Designing a minibinder against an archaeal dUTP diphosphatase

The target is dUTP diphosphatase from Archaea: MRLKIKIVDKSCPGPRYATEGSVGFDLASRETVVVPPKGYALIPLNVIVKVPKGYALLIFPRSSLFIKKRLLVANSVGVIDEDYCGPDDEVKLIVFNPFDVEITVKKGEYIAQGILVRIERANLVEVEDLGCKNRGGFGSTGGLSHV

The starting minibinder: SERRERFIDDALDLLGRVSDDELRRGNFLSAARAQNLLLFALATGEAEAFDAFLAEMSRSDNPDVRERARIAREEFR

A model of the two together, with the target as the first chain:
């Protein structure tokens, strides 16, 4: 599959698959960004992507964001739709700093990854009754009961 | 405090390892869930939320992650 990309700053490293076995392509910070203590910042990832119809682009952190930079992605996972491809629609990462010292992400650091996934867009059909027996959840079998 | 910061560092290391494993398996929802649990714990500061994160780490297929999570849960009590 061909994925059309525009590099925002050619002096900054562009997207790359690190190995043939890589699940996603790595994304580098376009700017040096200081993330304030107990705060958050928006990190530009140097790319605009034309996502193909029937797909979504997921933006995950690399493990190095957690382990080495000590940051989290504030919105968990970014989702880039097929129509987020205008000239100002650069992919960005929102990071959270849980520590009492500032954390710096330098221009050119690979901190995120893009994963292209197939999606199904449903036709939503409202019904009054699904005709199903209750499965249970929210504490009946575990999981969410501990949140 | 230094104790809280060391705990958060350990949690971030566990999260990184689980995230790598889940993404390699195509388990994108599980990877996102693991991060969400830690984000929720950090946002609330609640002991039960941190325990929920560690319980999720205890379900990892990685025995080192499971053991580290078990130890951290005992220390957290």
């Amino acid at each position: 599959m061909r994925l059309k990309i525009k590099i925002v700053d050619k002096s900054c490293p562009g997207p790359r698959y690190a190995t043939e076995g890589s699940v996603g392509f790595d994304l580098a910070s376009r700017e040096t960004v200081v993330v304030p203590p107990k705060g958050y910042a928006l990190i530009p990832l140097n790319v605009i992507v034309k996502v193909p119809k029937g797909y979504a682009l997921l933006i995950f952190p690399r493990s190095s964001l957690f382990i080495k930079k000590r940051l989290l992605v504030a919105n968990s996972v970014g989702v880039i739709d097929e129509d987020y491809c205008g000239p100002d629609d650069e992919v960005k990462l929102i990071v959270f700093n849980p520590f009492d010292v500032e954390i710096t992400v330098k221009k050119g650091e690979y901190i995120a990854q893009g994963i292209l996934v197939r999606i199904e867009r449903a036709n939503l059909v409202e019904v009054e009754d699904l005709g199903c027996k209750n499965r249970g959840g929210f504490g009946s079998t575990g999981g969410l009961s501990h949140v | 405090s230094e104790r809280r910061e060391r705990f958060i560092d350990d949690a971030l290391d566990l999260l990184g390892r689980v995230s790598d494993d889940e993404l390699r398996r195509g388990n994108f929802l599980s990877a996102a869930r693991a991060q969400n649990l830690l984000l929720f714990a950090l946002a609330t500061g609640e002991a039960e939320a941190f325990d929920a994160f560690l319980a999720e780490m205890s379900r990892s297929d990685n025995p080192d992650v499971r053991e580290r999570a078990r130890i951290a849960r005992e220390e957290f009590r």

Every structure and outcome here is a computed prediction, and none has been confirmed by experiment.

Q: L38, in the binder's second helix, rests against target L72. Does L38->A leave predicted binding intact?

A: No, it impairs it severely, and the model can no longer place the binder with confidence. Alanine is probably too short to cover L72. The parent, meaning the best design so far, remains the starting sequence.

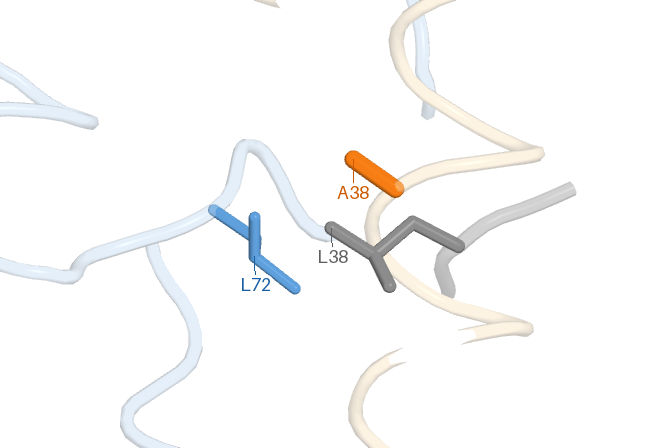
L38->A beside target L72, with the old side chain in gray, the new one in orange and target residues in blue. These views use one predicted model apiece and draw its polar contacts as dashes; the description keeps to bonds found in a majority of the models.

Q: Binder R24 grazes target V23, while binder Q35 lies against target F66, L72 and V73 and hydrogen-bonds to the V73 and S76 backbone. True or false: R24->N/Q35->L is predicted to bind less tightly than the parent.

A: True, far less tightly, and no reliable complex emerges. Leucine cannot make glutamine's side-chain hydrogen bonds, a plausible cause, though R24->N may contribute. We keep neither swap.

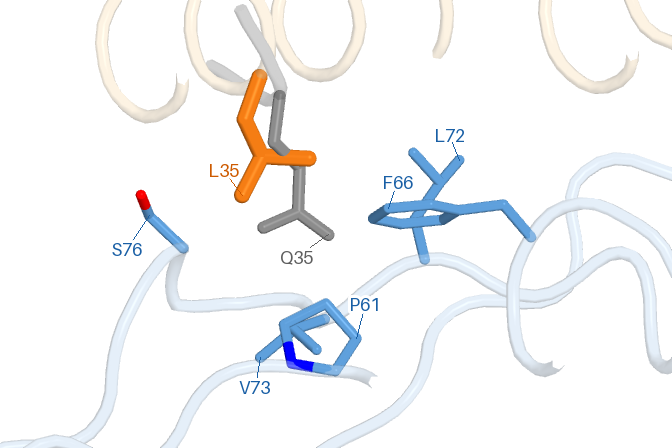
Q35->L overlaid on the parent's pose, with target P61, F66, L72, V73 and S76.

Q: S19, in the first helix, only brushes target F66, and A52, in the third, has no lasting target contact. Say we engineer S19->H/A52->R into the binder. Predicted gain, loss, or no real change?

A: Gain. H19 settles against target F60, P61 and F66, while R52 stays clear of the interface. The histidine ring likely covers a patch of rings that serine could hardly reach, although this design cannot separate the two swaps. Both pass into the new parent.

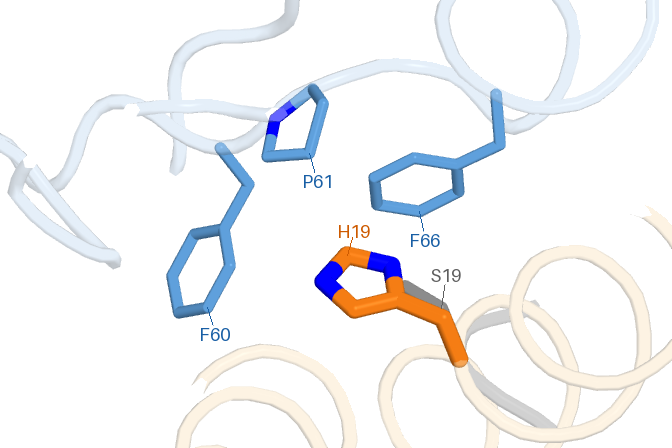
S19->H with target F60, P61 and F66.

Q: Binder Q35 hydrogen-bonds to the backbone of target V73 and S76, beside F66 and L72. Could Q35->N boost predicted affinity?

A: Yes, it likely does. N35 still touches V73 and bonds to its backbone. Binder N36 now also packs against target S76, and binder L39 against target F96. The shorter amide may let the second helix sit closer while preserving a polar anchor. N35 is carried forward.

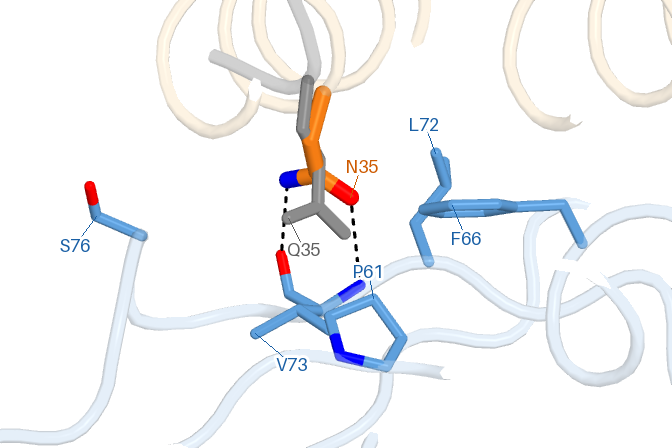
Q35->N among target P61, F66, L72, V73 and S76.

Q: In the second helix, A31 just reaches target F60, and L38 covers target L72. Does modelled binding survive A31->P/L38->P?

A: No, it suffers badly, and no trustworthy binding arrangement is found. Proline lacks the backbone NH that a helix needs, so these swaps probably distort the helix as well as removing the leucine. The parent stands.

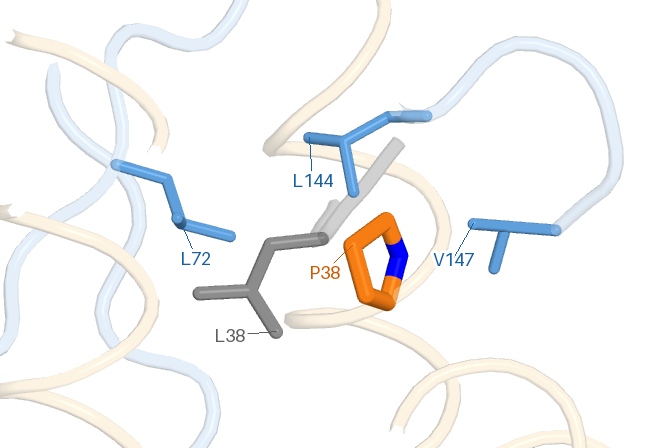
L38->P with target L72, L144 and V147.

Q: Binder L12 nestles among target F66, R70, L72 and F99, and binder N35 bonds to the target's V73 backbone. True or false: L12->Y/N35->K weakens predicted binding.

A: True, and by a wide margin, leaving the binder's placement uncertain. Tyrosine may be too bulky for the space leucine fills, and lysine is a long, charged substitute for a compact amide. Either could be responsible, and both are dropped.

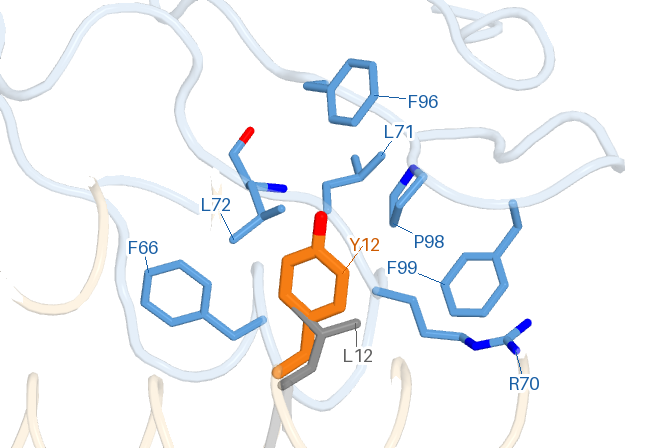
L12->Y overlaid on the parent's pose, with target F66, R70, L71, L72, F96, P98 and F99.

Q: Binder A31 sits at the edge of target F60, and binder N35 holds the backbone of target V73. Suppose we introduce A31->L/N35->D. Should we expect gain, loss, or no real change?

A: A large predicted loss. L31 does pack against F60, and binder D13 gains a salt bridge to target R70. But D35 loses the V73 bond and only skims F66 and S76, while binder N36 lets go of S76. Aspartate has asparagine's shape without its hydrogen-bond donor, which may explain the damage, though L31 could also crowd the interface. The parent is unchanged.

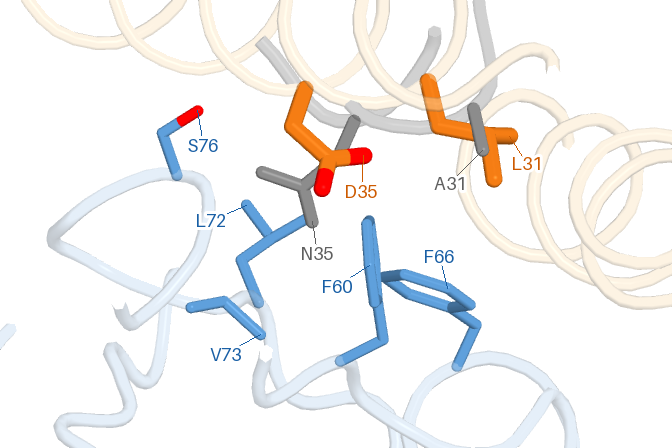
A31->L/N35->D with target F60, F66, L72, V73 and S76.

Q: Binder H19 lies across target F60, P61 and F66. Could H19->T raise predicted affinity?

A: No, it likely reduces it. T19 keeps F66 but no longer reaches F60 or P61. This single swap suggests that the ring's reach matters, and supports histidine as a source of the earlier gain over serine. H19 stays.

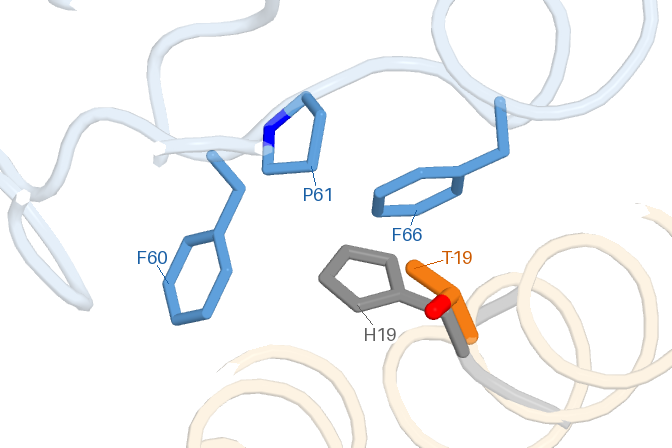
H19->T beside target F60, P61 and F66.

Q: L42, in the binder's second helix, leans on target P98, and E48, in the third, makes no persistent target contact. Does L42->V/E48->A preserve predicted binding?

A: Yes, and it improves it. V42 still meets P98, and A48 stays off the target. Elsewhere, the backbone of binder G16 gains a hydrogen bond to target S63, and binder H19 gains one to the target's P61 backbone, although binder E5 sits near the like-charged target D100. The binder may have settled a little differently, but the contacts do not reveal which swap helps. Both enter the parent.

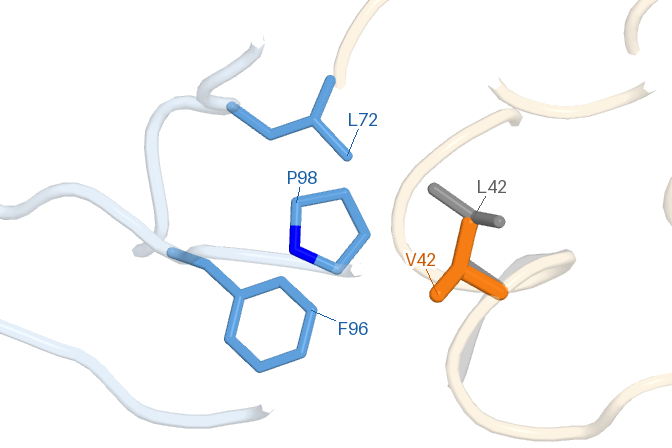
L42->V with target L72, F96 and P98.

Q: D13, in the first helix, lightly touches target I67 and R70. True or false: D13->T is expected to bind less tightly than the parent.

A: False; predicted binding is roughly equal. T13 only brushes I67. The acid here seems dispensable, perhaps because binder D9 already pairs with R70. With nothing gained, we retain D13.

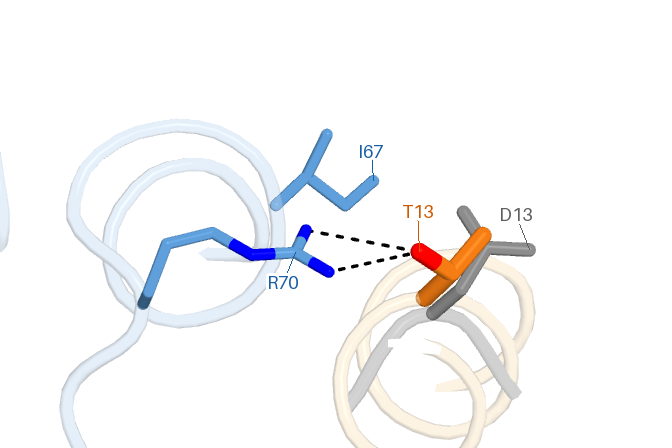
D13->T near target I67 and R70.

Q: Binder G16 hydrogen-bonds through its backbone to target S63. Say we build in G16->E. Does the model give a gain, a loss, or no real change?

A: Loss. E16 packs against target S63, F66 and I67, but its own backbone bond to S63 disappears, as does that of binder D20. Binder H19 also loses its hold on target R62 and its bond to P61. Glycine probably allows a close approach that a long side chain obstructs, so new contacts need not mean a better fit. G16 remains.

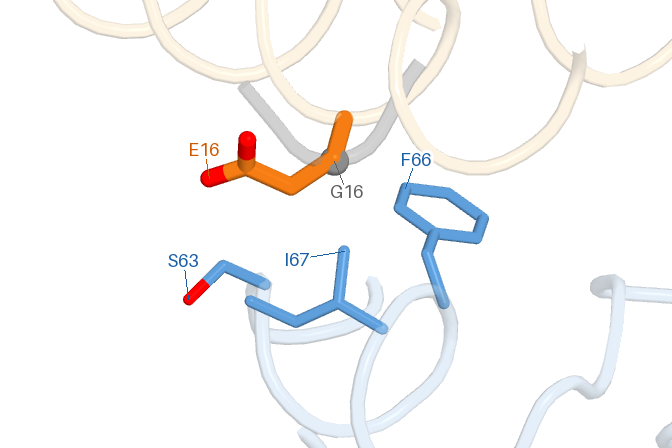
G16->E with target S63, F66 and I67.

Q: I8, in the first helix, sits against target P98 and F99. Could I8->L strengthen modelled binding?

A: No, binding likely stays level. L8 keeps F99 and gives up P98, whose backbone now takes a hydrogen bond from binder R4. The bonds from binder G16 to S63 and H19 to P61 vanish without evident cost, so neither appears essential. Either greasy side chain seems to serve beside F99, and the parent keeps I8.

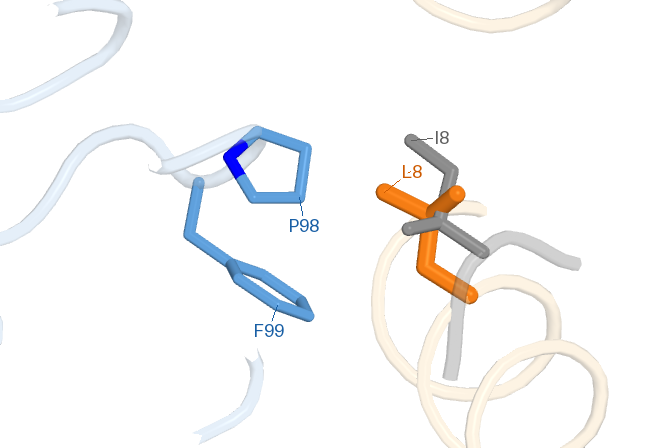
I8->L beside target P98 and F99.

Q: Binder L15 presses on target F66. Does L15->H leave predicted binding unharmed?

A: No, it impairs it. H15 still touches F66, but binder N35 loses its contact with that ring. Histidine suits position 19, yet here its flatter, more polar side chain probably fits less well than leucine. The swap is discarded.

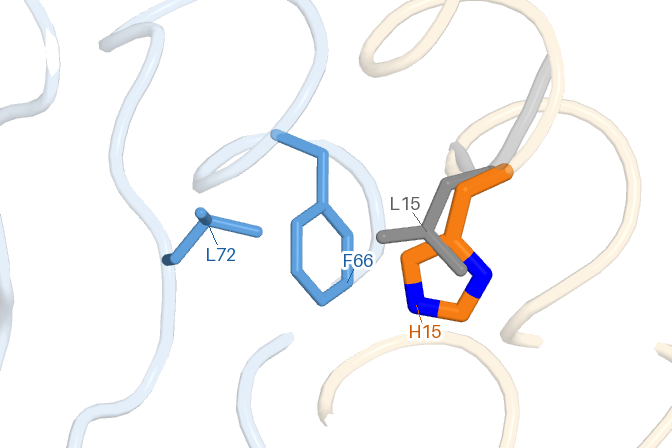
L15->H with target F66 and L72.

Q: Binder I8 contacts target P98 and F99. Binder D9 touches F99 too, and holds target R70 by a salt bridge and a backbone hydrogen bond. True or false: I8->N/D9->W lowers predicted affinity.

A: True, it is modelled to bind less tightly. N8 touches only F99. W9 keeps the packing and the backbone bond but cannot form the salt bridge, and binder D13 pairs with R70 instead. Binder G16 and D20 lose their backbone bonds to target S63. Placing a polar group against F99 and removing the acid could each be costly, and we take neither forward.

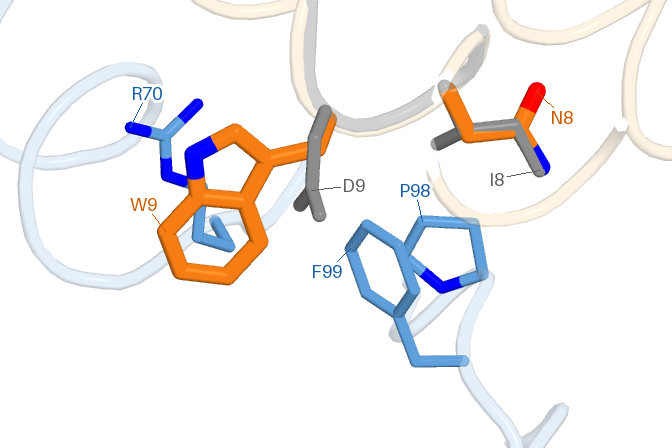
I8->N/D9->W with target R70, P98 and F99.

Q: Neither A55, in the binder's third helix, nor D61, in a loop, stays in touch with the target. Imagine we make A55->R/D61->R. Predicted gain, loss, or no real change?

A: No real change. Neither arginine engages the target, which is probably why the added positive charge matters so little. Binder H19 and D20 shed some contacts with target R62 and S63, for reasons that are not apparent. We stay with the parent.

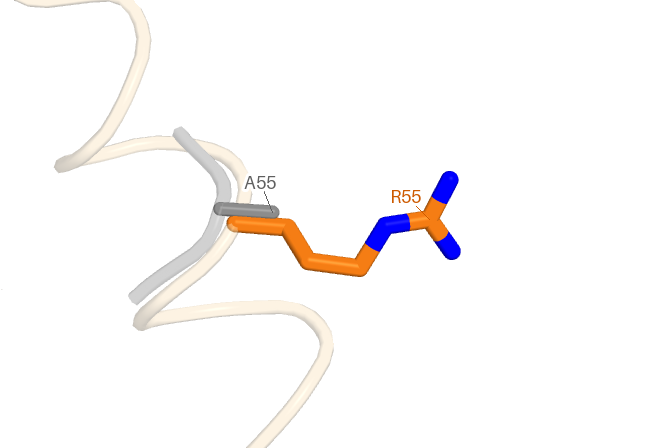
A55->R, with no target residue near enough to be drawn.

Q: Binder L12 fills the space among target F66, R70, L72 and F99, and binder L15 adjoins F66. Could L12->S/L15->I boost predicted affinity?

A: No, it likely reduces it sharply, and the model finds no convincing way to dock the binder. Serine presumably leaves a nonpolar hollow unfilled. Together with the tyrosine design, this hints that position 12 needs a leucine-sized group, but both designs carry another swap, and isoleucine may fit poorly at 15. Neither change is kept.

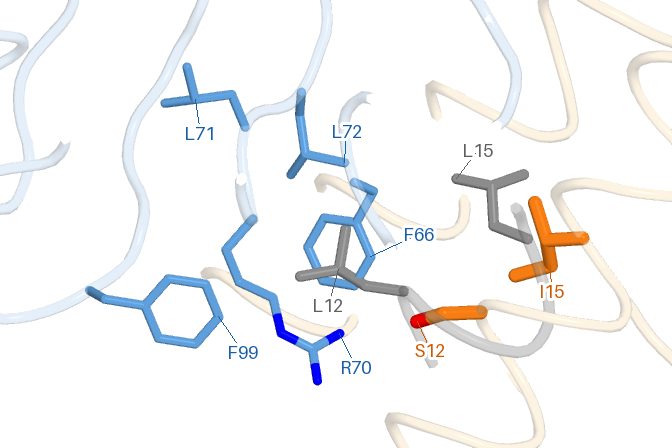
L12->S/L15->I with target F66, R70, L71, L72 and F99.

The best design overall carries S19->H/Q35->N/L42->V/E48->A/A52->R. It is predicted to bind far better than the starting sequence, with a confidently modelled interface.

Its sequence is: SERRERFIDDALDLLGRVHDDELRRGNFLSAARANNLLLFAVATGEAAAFDRFLAEMSRSDNPDVRERARIAREEFR

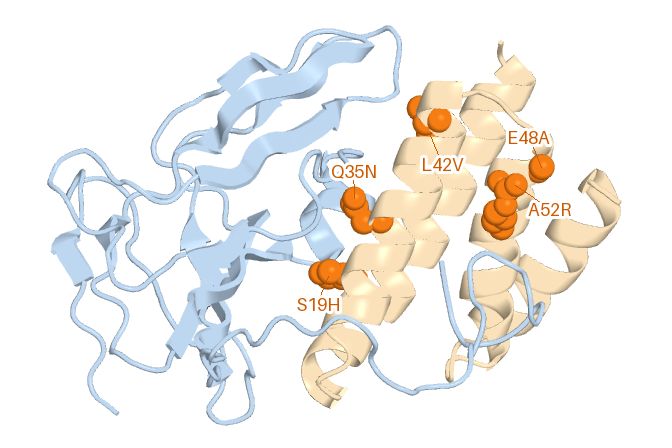
The whole final complex, with the target in pale blue, the binder in pale orange and the side chains that differ from the start as orange spheres.

So what does this target want? The predictions favor closely fitted nonpolar side chains on the binder's first two helices: L38 on target L72, L15 on F66, L12 among F66, R70, L72 and F99, and isoleucine or leucine at position 8 against F99. Valine suffices at 42, beside target P98. Binder L23 and F28 cover the surface around target F60 and I115, and binder L39 meets L72, A74 and F96, though these three are never varied.

Around that core, the predictions favor histidine at binder position 19 across target F60, P61 and F66, glycine at 16 next to S63, and a short, neutral amide at 35 for the V73 backbone. Binder D9, D20 and N36 supply polar links to target R70, S63 and S76, whose individual worth is not isolated. Position 13 accepts threonine, and positions 55 and 61 tolerate arginine.

The predictions argue against shrinking L38 or H19, putting histidine at 15, and adding a long side chain at 16. With less certainty, because the swaps come in pairs, they also discourage prolines in the second helix, a much larger or smaller residue at 12, and a charged or purely greasy one at 35.